# Shaping a minibinder against a helix-turn-helix regulator

A leucine at the start of a target helix lies in the middle of this site, with side chains from the binder's second and third helices gathered around it. The target is a bacterial helix-turn-helix transcriptional regulator, possibly just one domain of it, and the binder is a 78-residue miniprotein. All structures and outcomes here come from computation, and none from measured binding.

Target sequence: MVLSYNKLWKMLIDRKLKKKDLQKMTHLSSSVIAKMGRDESVHLDTIVKICIALQCNISDIVELQRKEA

Starting binder: MSREEIIREARRLRDEAIRAVSESGAPEEEKAAGYRFILDIERSLLEVLPNLEFARPRLKVFRGMMERTKEFFERDDS

The two are predicted to dock like this:
């Protein structure tokens, strides 16, 4: 079981936002954004900040996927 | 909602998700990942509970994560 943030990146593209714009809206560090770009786990508070800034639900930005075997 | 009520609700949701992992037919490595995921999220919630003004959106996200985990493992229960 692994996390995917692909829905988040698609939402940014659909809204014509860059990762830099997300950083400004959420006050997140570039290292946290880079971790999410690698589909690495981040703190819950990071997810909350994004959901508030984008006015979306967790299911809109995070997906649980079965690990490719 | 008080701090204690948030912790109690979080533990209830965690226990339901843990039960779903435990009762699933998932491979042991996937179950281990599920348990770790649940506990890491709970730790993250407890670390950010110093301010009750923002507790509701954090509990909402936590609930969503526990429900997604529960659903993921319940589908593997075959």
């Amino acid at each position: 079981m692994v996390l995917s943030y692909n829905k988040l990146w698609k939402m940014l593209i659909d809204r014509k936002l860059k990762k830099k714009d997300l950083q400004k809206m959420t006050h997140l560090s570039s290292s946290v954004i880079a971790k999410m770009g690698r589909d690495e786990s981040v703190h819950l508070d990071t997810i909350v900040k994004i959901c508030i800034a984008l006015q979306c639900n967790i299911s809109d930005i995070v997906e649980l996927q079965r690990k490719e075997a | 909602m008080s701090r204690e009520e948030i912790i109690r609700e979080a533990r209830r949701l965690r226990d339901e998700a843990i039960r779903a992992v435990s009762e699933s037919g998932a491979p042991e490595e996937e179950k281990a990942a599920g348990y770790r995921f649940i506990l890491d999220i709970e730790r993250s919630l407890l670390e950010v509970l110093p301010n009750l003004e923002f507790a509701r959106p954090r509990l909402k996200v936590f609930r969503g994560m526990m429900e997604r985990t529960k659903e993921f493992f319940e589908r593997d229960d075959s």

At the outset, binder Ile41, Ser44, Leu45 and Val61 surround that leucine, target Leu44. Binder Met65 lies against target Ile58 and Val62. Farther along, binder Phe37, Phe72 and Phe73 cover target Met1, while binder Glu30 and Asp76 form salt bridges with target Arg66. Every replacement is made in the binder, starting from the best variant so far, called the working design.

## The charged edges: target Asp45 and Arg66

Arg58→Ser, in helix 3, is predicted to improve binding. The arginine forms a salt bridge with target Asp45 and rests on Val48, whereas serine only grazes target Leu44 and Val48. The contacts alone do not explain the gain, though the long side chain may cost more to accommodate than its salt bridge repays. Ser58 joins the working design.

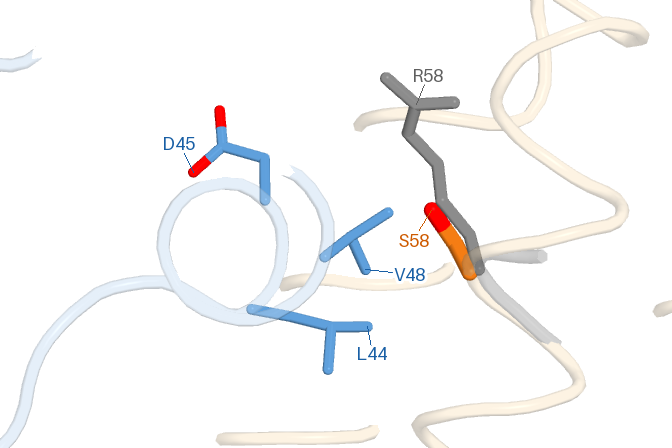
Arg58→Ser beside target Leu44, Asp45 and Val48, with the old side chain gray, the new one orange and target residues blue. In every panel, a dashed line is a polar contact in that particular model; some don't hold up in repeat predictions, and the text doesn't count them.

With Glu30→Val and Leu45→Ile, both in helix 2, the modelled interaction gets much weaker. Valine cannot reproduce the glutamate's salt bridge to target Arg66, and isoleucine moves the branch point of a side chain that meets target Leu44. The binder is no longer placed reliably, and either change could be responsible. Neither is kept.

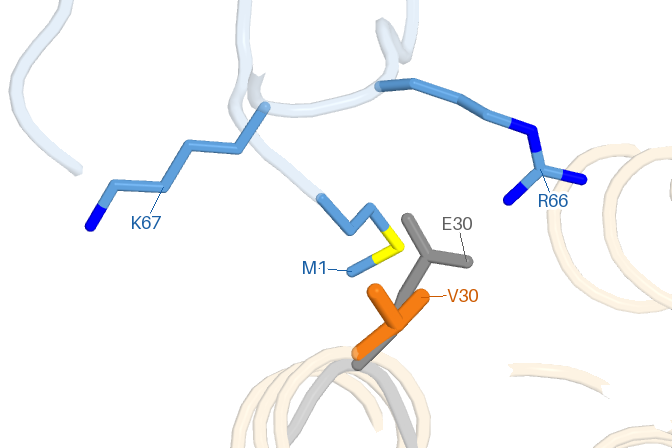
Glu30→Val, overlaid on the earlier pose, near target Met1, Arg66 and Lys67.

Ser58→Glu with Asp77→Leu is predicted to be strongly deleterious, and the design is set aside. The model settles on no clear arrangement. Glutamate may be repelled by target Asp45, while leucine in the binder's tail removes the salt bridge that Asp77 makes with target Arg66.

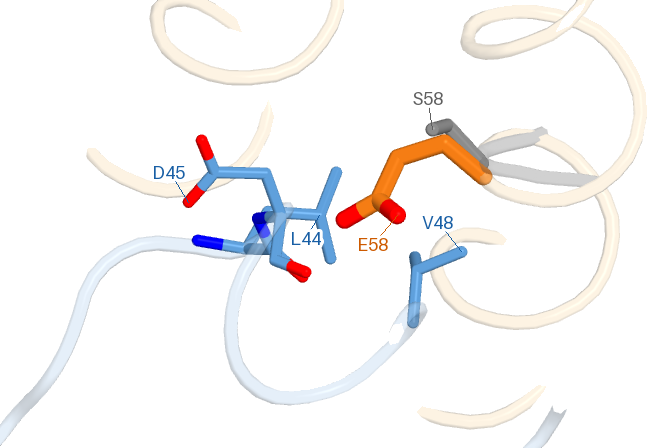
Ser58→Glu, overlaid on the earlier pose, near target Leu44, Asp45 and Val48.

Glu30→Leu alone is predicted to impair binding severely. The salt bridge to target Arg66 is forfeited, and no dependable complex emerges. This suggests that the charge pair helps to locate this end of the binder at this stage, and Glu30 stays.

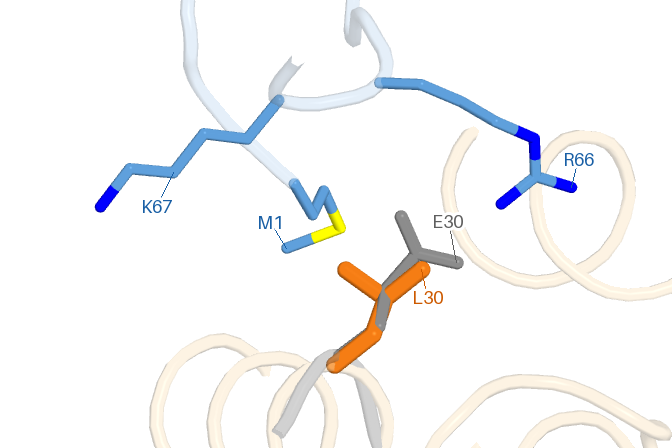
Glu30→Leu, overlaid on the earlier pose, near target Met1, Arg66 and Lys67.

## Along the helix of target Leu44

Combining Ser44→Glu with Met65→Leu makes the modelled interaction much stronger. Where serine simply touches target Leu44, glutamate also lies along His43 and hydrogen-bonds to the Leu44 backbone. A carboxylate suits the start of a helix, where backbone NH groups lack their usual partners. Binder Leu65 keeps the methionine's contact with target Ile58, although contacts with target Leu3 and Ile47 lapse elsewhere. The hydrogen bond is an attractive explanation, but the replacements arrive together, and both are carried forward.

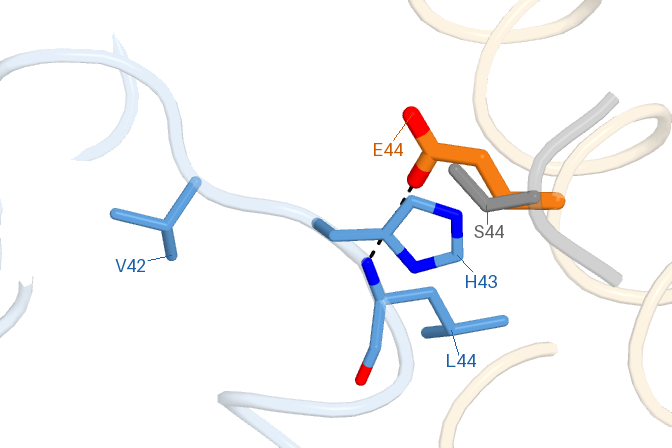
Ser44→Glu beside target Val42, His43 and Leu44.

The design with Glu44→Phe and Phe54→Leu is predicted to be highly deleterious to binding. Phenylalanine cannot accept the backbone hydrogen bond, and leucine offers less surface than the ring that spans target Asp45, Val48, Lys49 and Ile52. Without a trustworthy pose, both explanations remain inferences. The working design is unchanged.

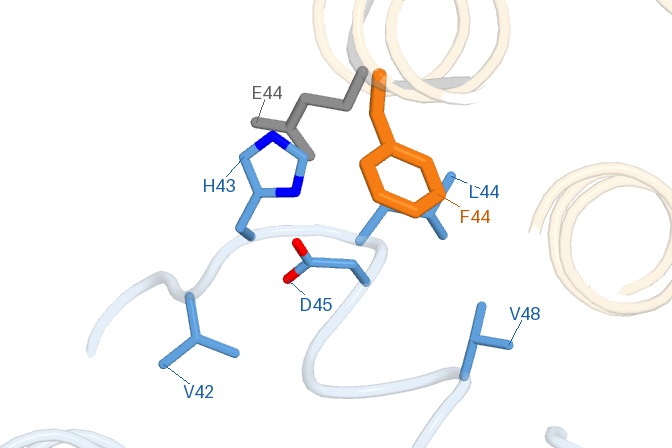
Glu44→Phe, overlaid on the earlier pose, near target His43, Leu44 and Asp45.

Phe54→Tyr and Lys60→Gln, both in helix 3, weaken the modelled interaction and are dropped. Neither new residue holds a consistent contact, so the ring's packing and the lysine's hydrogen bond to target Asn57 both disappear. Binder Ile41 also leaves target Leu44. Tyrosine adds only a hydroxyl, but that group may be hard to fit here.

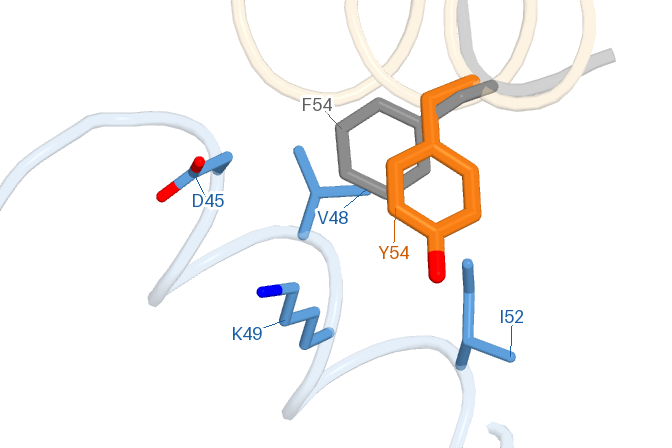
Phe54→Tyr with target Asp45, Val48, Lys49 and Ile52.

## The polar contacts of binder helix 2

Pairing Glu30→Thr with Glu44→Lys is predicted to impair binding greatly. Threonine has no charge to offer target Arg66, and the lysine side chain cannot accept a hydrogen bond from the backbone of target Leu44. The binder's placement becomes uncertain, and both glutamates are retained.

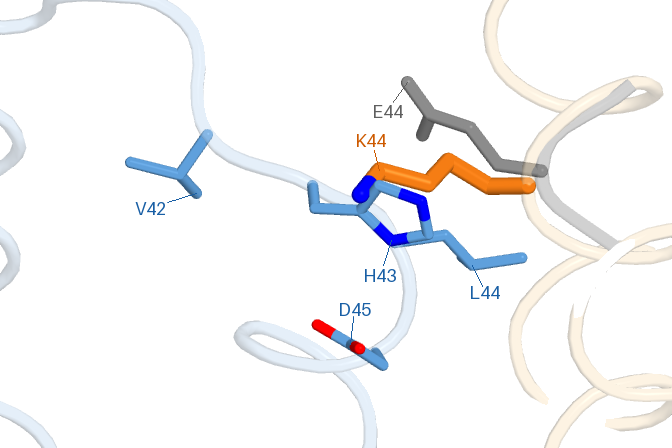
Glu44→Lys, overlaid on the earlier pose, near target Val42, His43, Leu44 and Asp45.

With Glu30→Arg by itself, the modelled interaction again gets far weaker. No convincing pose remains, plausibly because attraction to target Arg66 turns into repulsion. The replacement is discarded.

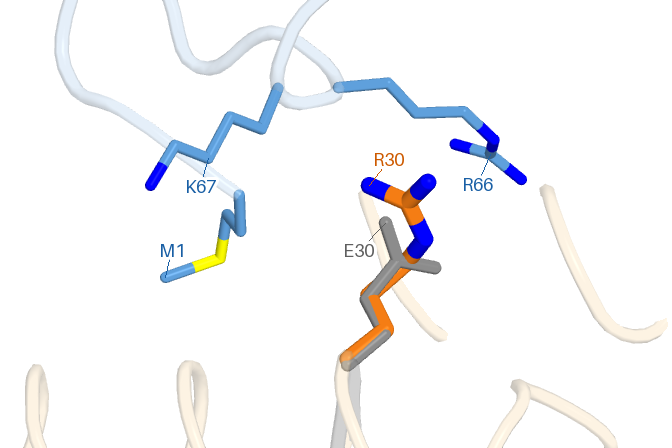
Glu30→Arg, overlaid on the earlier pose, near target Met1, Arg66 and Lys67.

## The hydrophobic centre and its rim

Leu65→Tyr is predicted to be strongly deleterious. Tyrosine keeps the contact with target Ile58 and adds Ile47, and binder Phe37 and Val61 regain target Leu3 and Ile47. However, binder Ile41, Phe54 and Val61 lose target Leu44, Ile52 and Cys51, respectively. The large, polar-tipped ring probably displaces its neighbours in a space that accepts methionine or leucine. Leu65 stays.

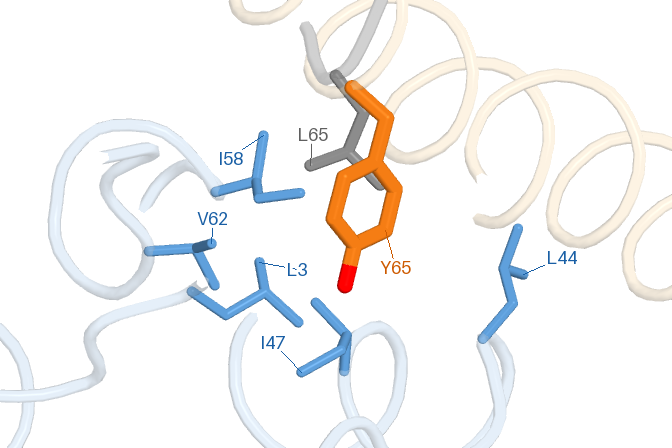
Leu65→Tyr among target Leu3, Leu44, Ile47, Ile58 and Val62.

Together, Ile41→Arg and Leu45→Val are predicted to impair binding. Valine still meets target Leu44, but arginine only brushes it and nearby Ser41 and Val42. Contacts elsewhere shift toward target Ile47, Leu64 and Arg66 and away from Cys51 and Ile52. A charged side chain is probably a poor cover for the target leucine, though the shorter valine may contribute. Neither is adopted.

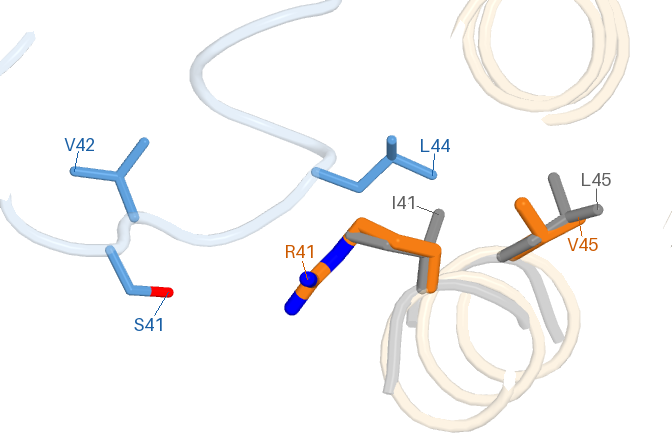
Ile41→Arg and Leu45→Val beside target Ser41, Val42 and Leu44.

Glu30→Tyr with Glu47→Gln leaves the modelled interaction much weaker, so the working design stands. The original glutamates make a salt bridge to target Arg66 and a hydrogen bond to target His43, respectively. Glutamine could in principle still hydrogen-bond, but the complex is too uncertain to tell. The earlier single replacements suggest that losing Glu30 could be enough.

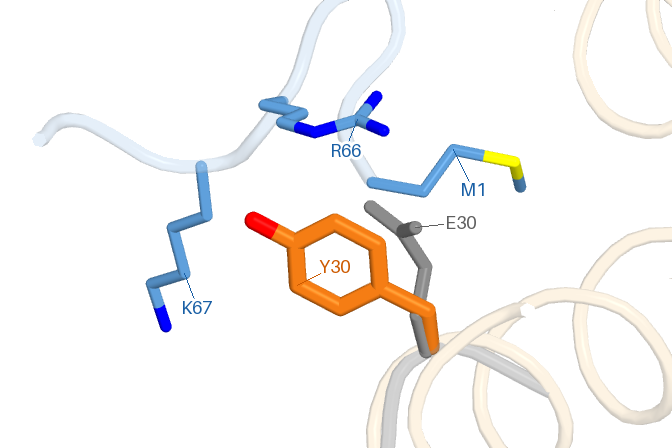
Glu30→Tyr, overlaid on the earlier pose, near target Met1, Arg66 and Lys67.

## From target Ile58 to the chain ends

Arg68→Ile with Asp77→Phe is predicted to be beneficial. Arginine only skims target Ser59 and Leu64, whereas isoleucine settles against both and against Ile58. In the binder's tail, Asp77 by now has no persistent partner, and phenylalanine lies against target Arg66, whose flat, charged end suits an aromatic neighbour.

Binder Glu30 meanwhile exchanges Arg66 for a hydrogen bond to the backbone of target Met1. Binder Phe37 recovers target Leu3, and Phe54 lets go of target Ile52. Broader nonpolar packing may explain the gain, though it cannot be assigned to either replacement. Both enter the working design.

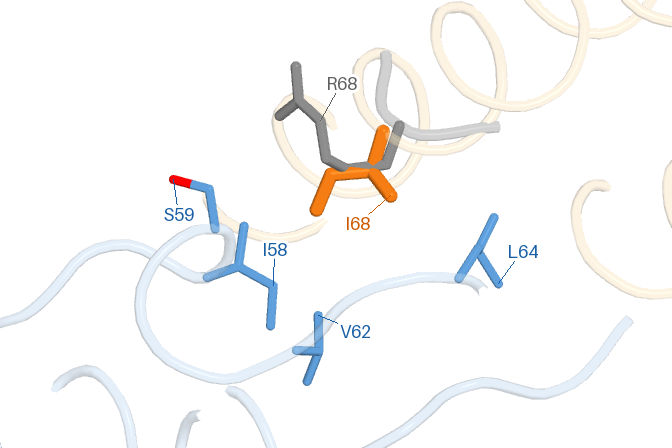
Arg68→Ile beside target Ile58, Ser59, Val62 and Leu64.

Val61→Leu is predicted to impair binding sharply. Leucine keeps target Val48 and Ile58, loses Cys51 and reaches Leu44 and Ile47. At the same time, binder Ile41 and Leu45 come off target Leu44, and binder Glu44 comes off His43. One extra carbon seems enough to push helix 2 away, and Val61 is retained.

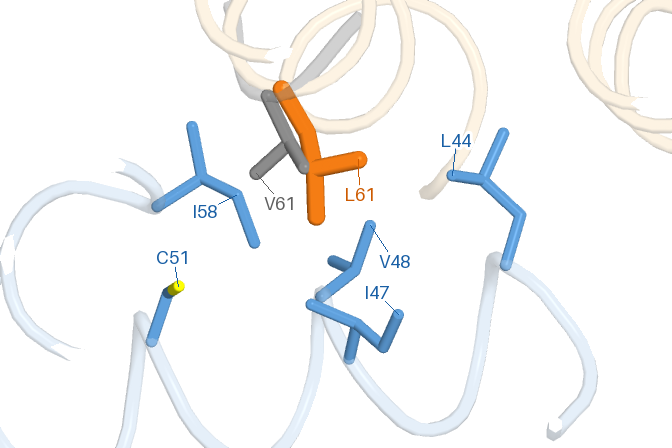
Val61→Leu among target Leu44, Ile47, Val48, Cys51 and Ile58.

Phe77→Tyr is predicted to be neutral. The ring still rests on target Arg66 and now adds a hydrogen bond to it, which may be worth little where water competes. The working design keeps Phe77.

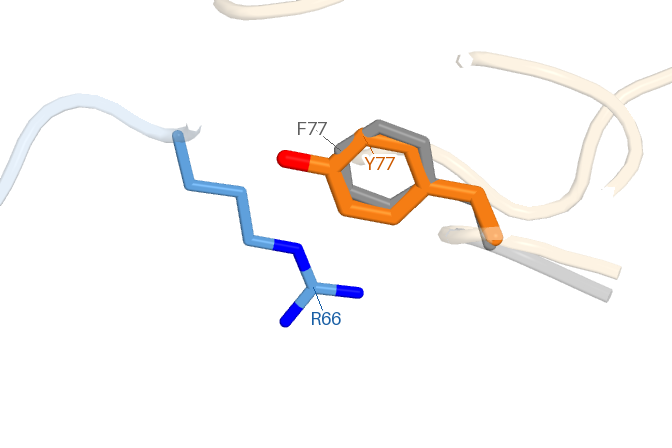
Phe77→Tyr beside target Arg66.

With Glu30→Leu and Glu44→Gln, the modelled interaction gets weaker, and neither replacement is kept. Glutamine preserves the contacts with target His43 and Leu44, including the backbone hydrogen bond, but lacks the charge. Leucine touches target Met1 without the glutamate's hydrogen bond. Binder Phe37 loses target Leu3 and Leu64, while Lys60 and Val61 gain target Asn57 and Leu44. Unlike the earlier Leu30 design, this one keeps a defined pose, perhaps because Ile68 and Phe77 now support that end.

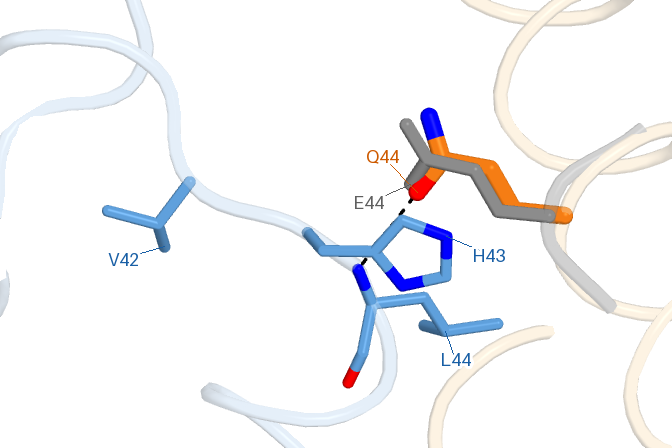
Glu44→Gln beside target Val42, His43 and Leu44.

## The whole interface

The best design of the series carries Arg58→Ser, Ser44→Glu, Met65→Leu, Arg68→Ile and Asp77→Phe. Its interface is modelled with confidence, and its predicted interaction is much stronger than that of the start.

Final binder: MSREEIIREARRLRDEAIRAVSESGAPEEEKAAGYRFILDIERELLEVLPNLEFARPSLKVFRGLMEITKEFFERDFS

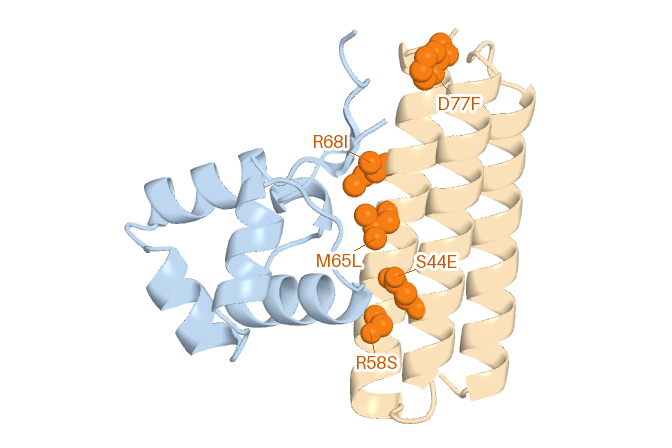
The final complex, with the target pale blue, the binder pale orange and side chains that differ from the start as orange spheres.

The predictions favor a closely fitted hydrophobic centre. Binder Ile41 and Leu45 cover target Leu44, while Val61, Leu65 and Ile68 gather around target Ile58. Aromatic rings flank this centre: binder Phe54 by target Val48, Phe37, Phe72 and Phe73 around target Met1, and phenylalanine or tyrosine at position 77 against target Arg66.

Among the binder's polar positions, the models prefer glutamate at 44 for the backbone of target Leu44, glutamate at 30 for target Arg66 or Met1, and a small serine over arginine at 58. They argue against giving up either glutamate and, less directly, against putting a charge at 41. They also disfavor enlarging Val61 or Leu65, where a bigger side chain gains contacts of its own while its neighbours lose theirs.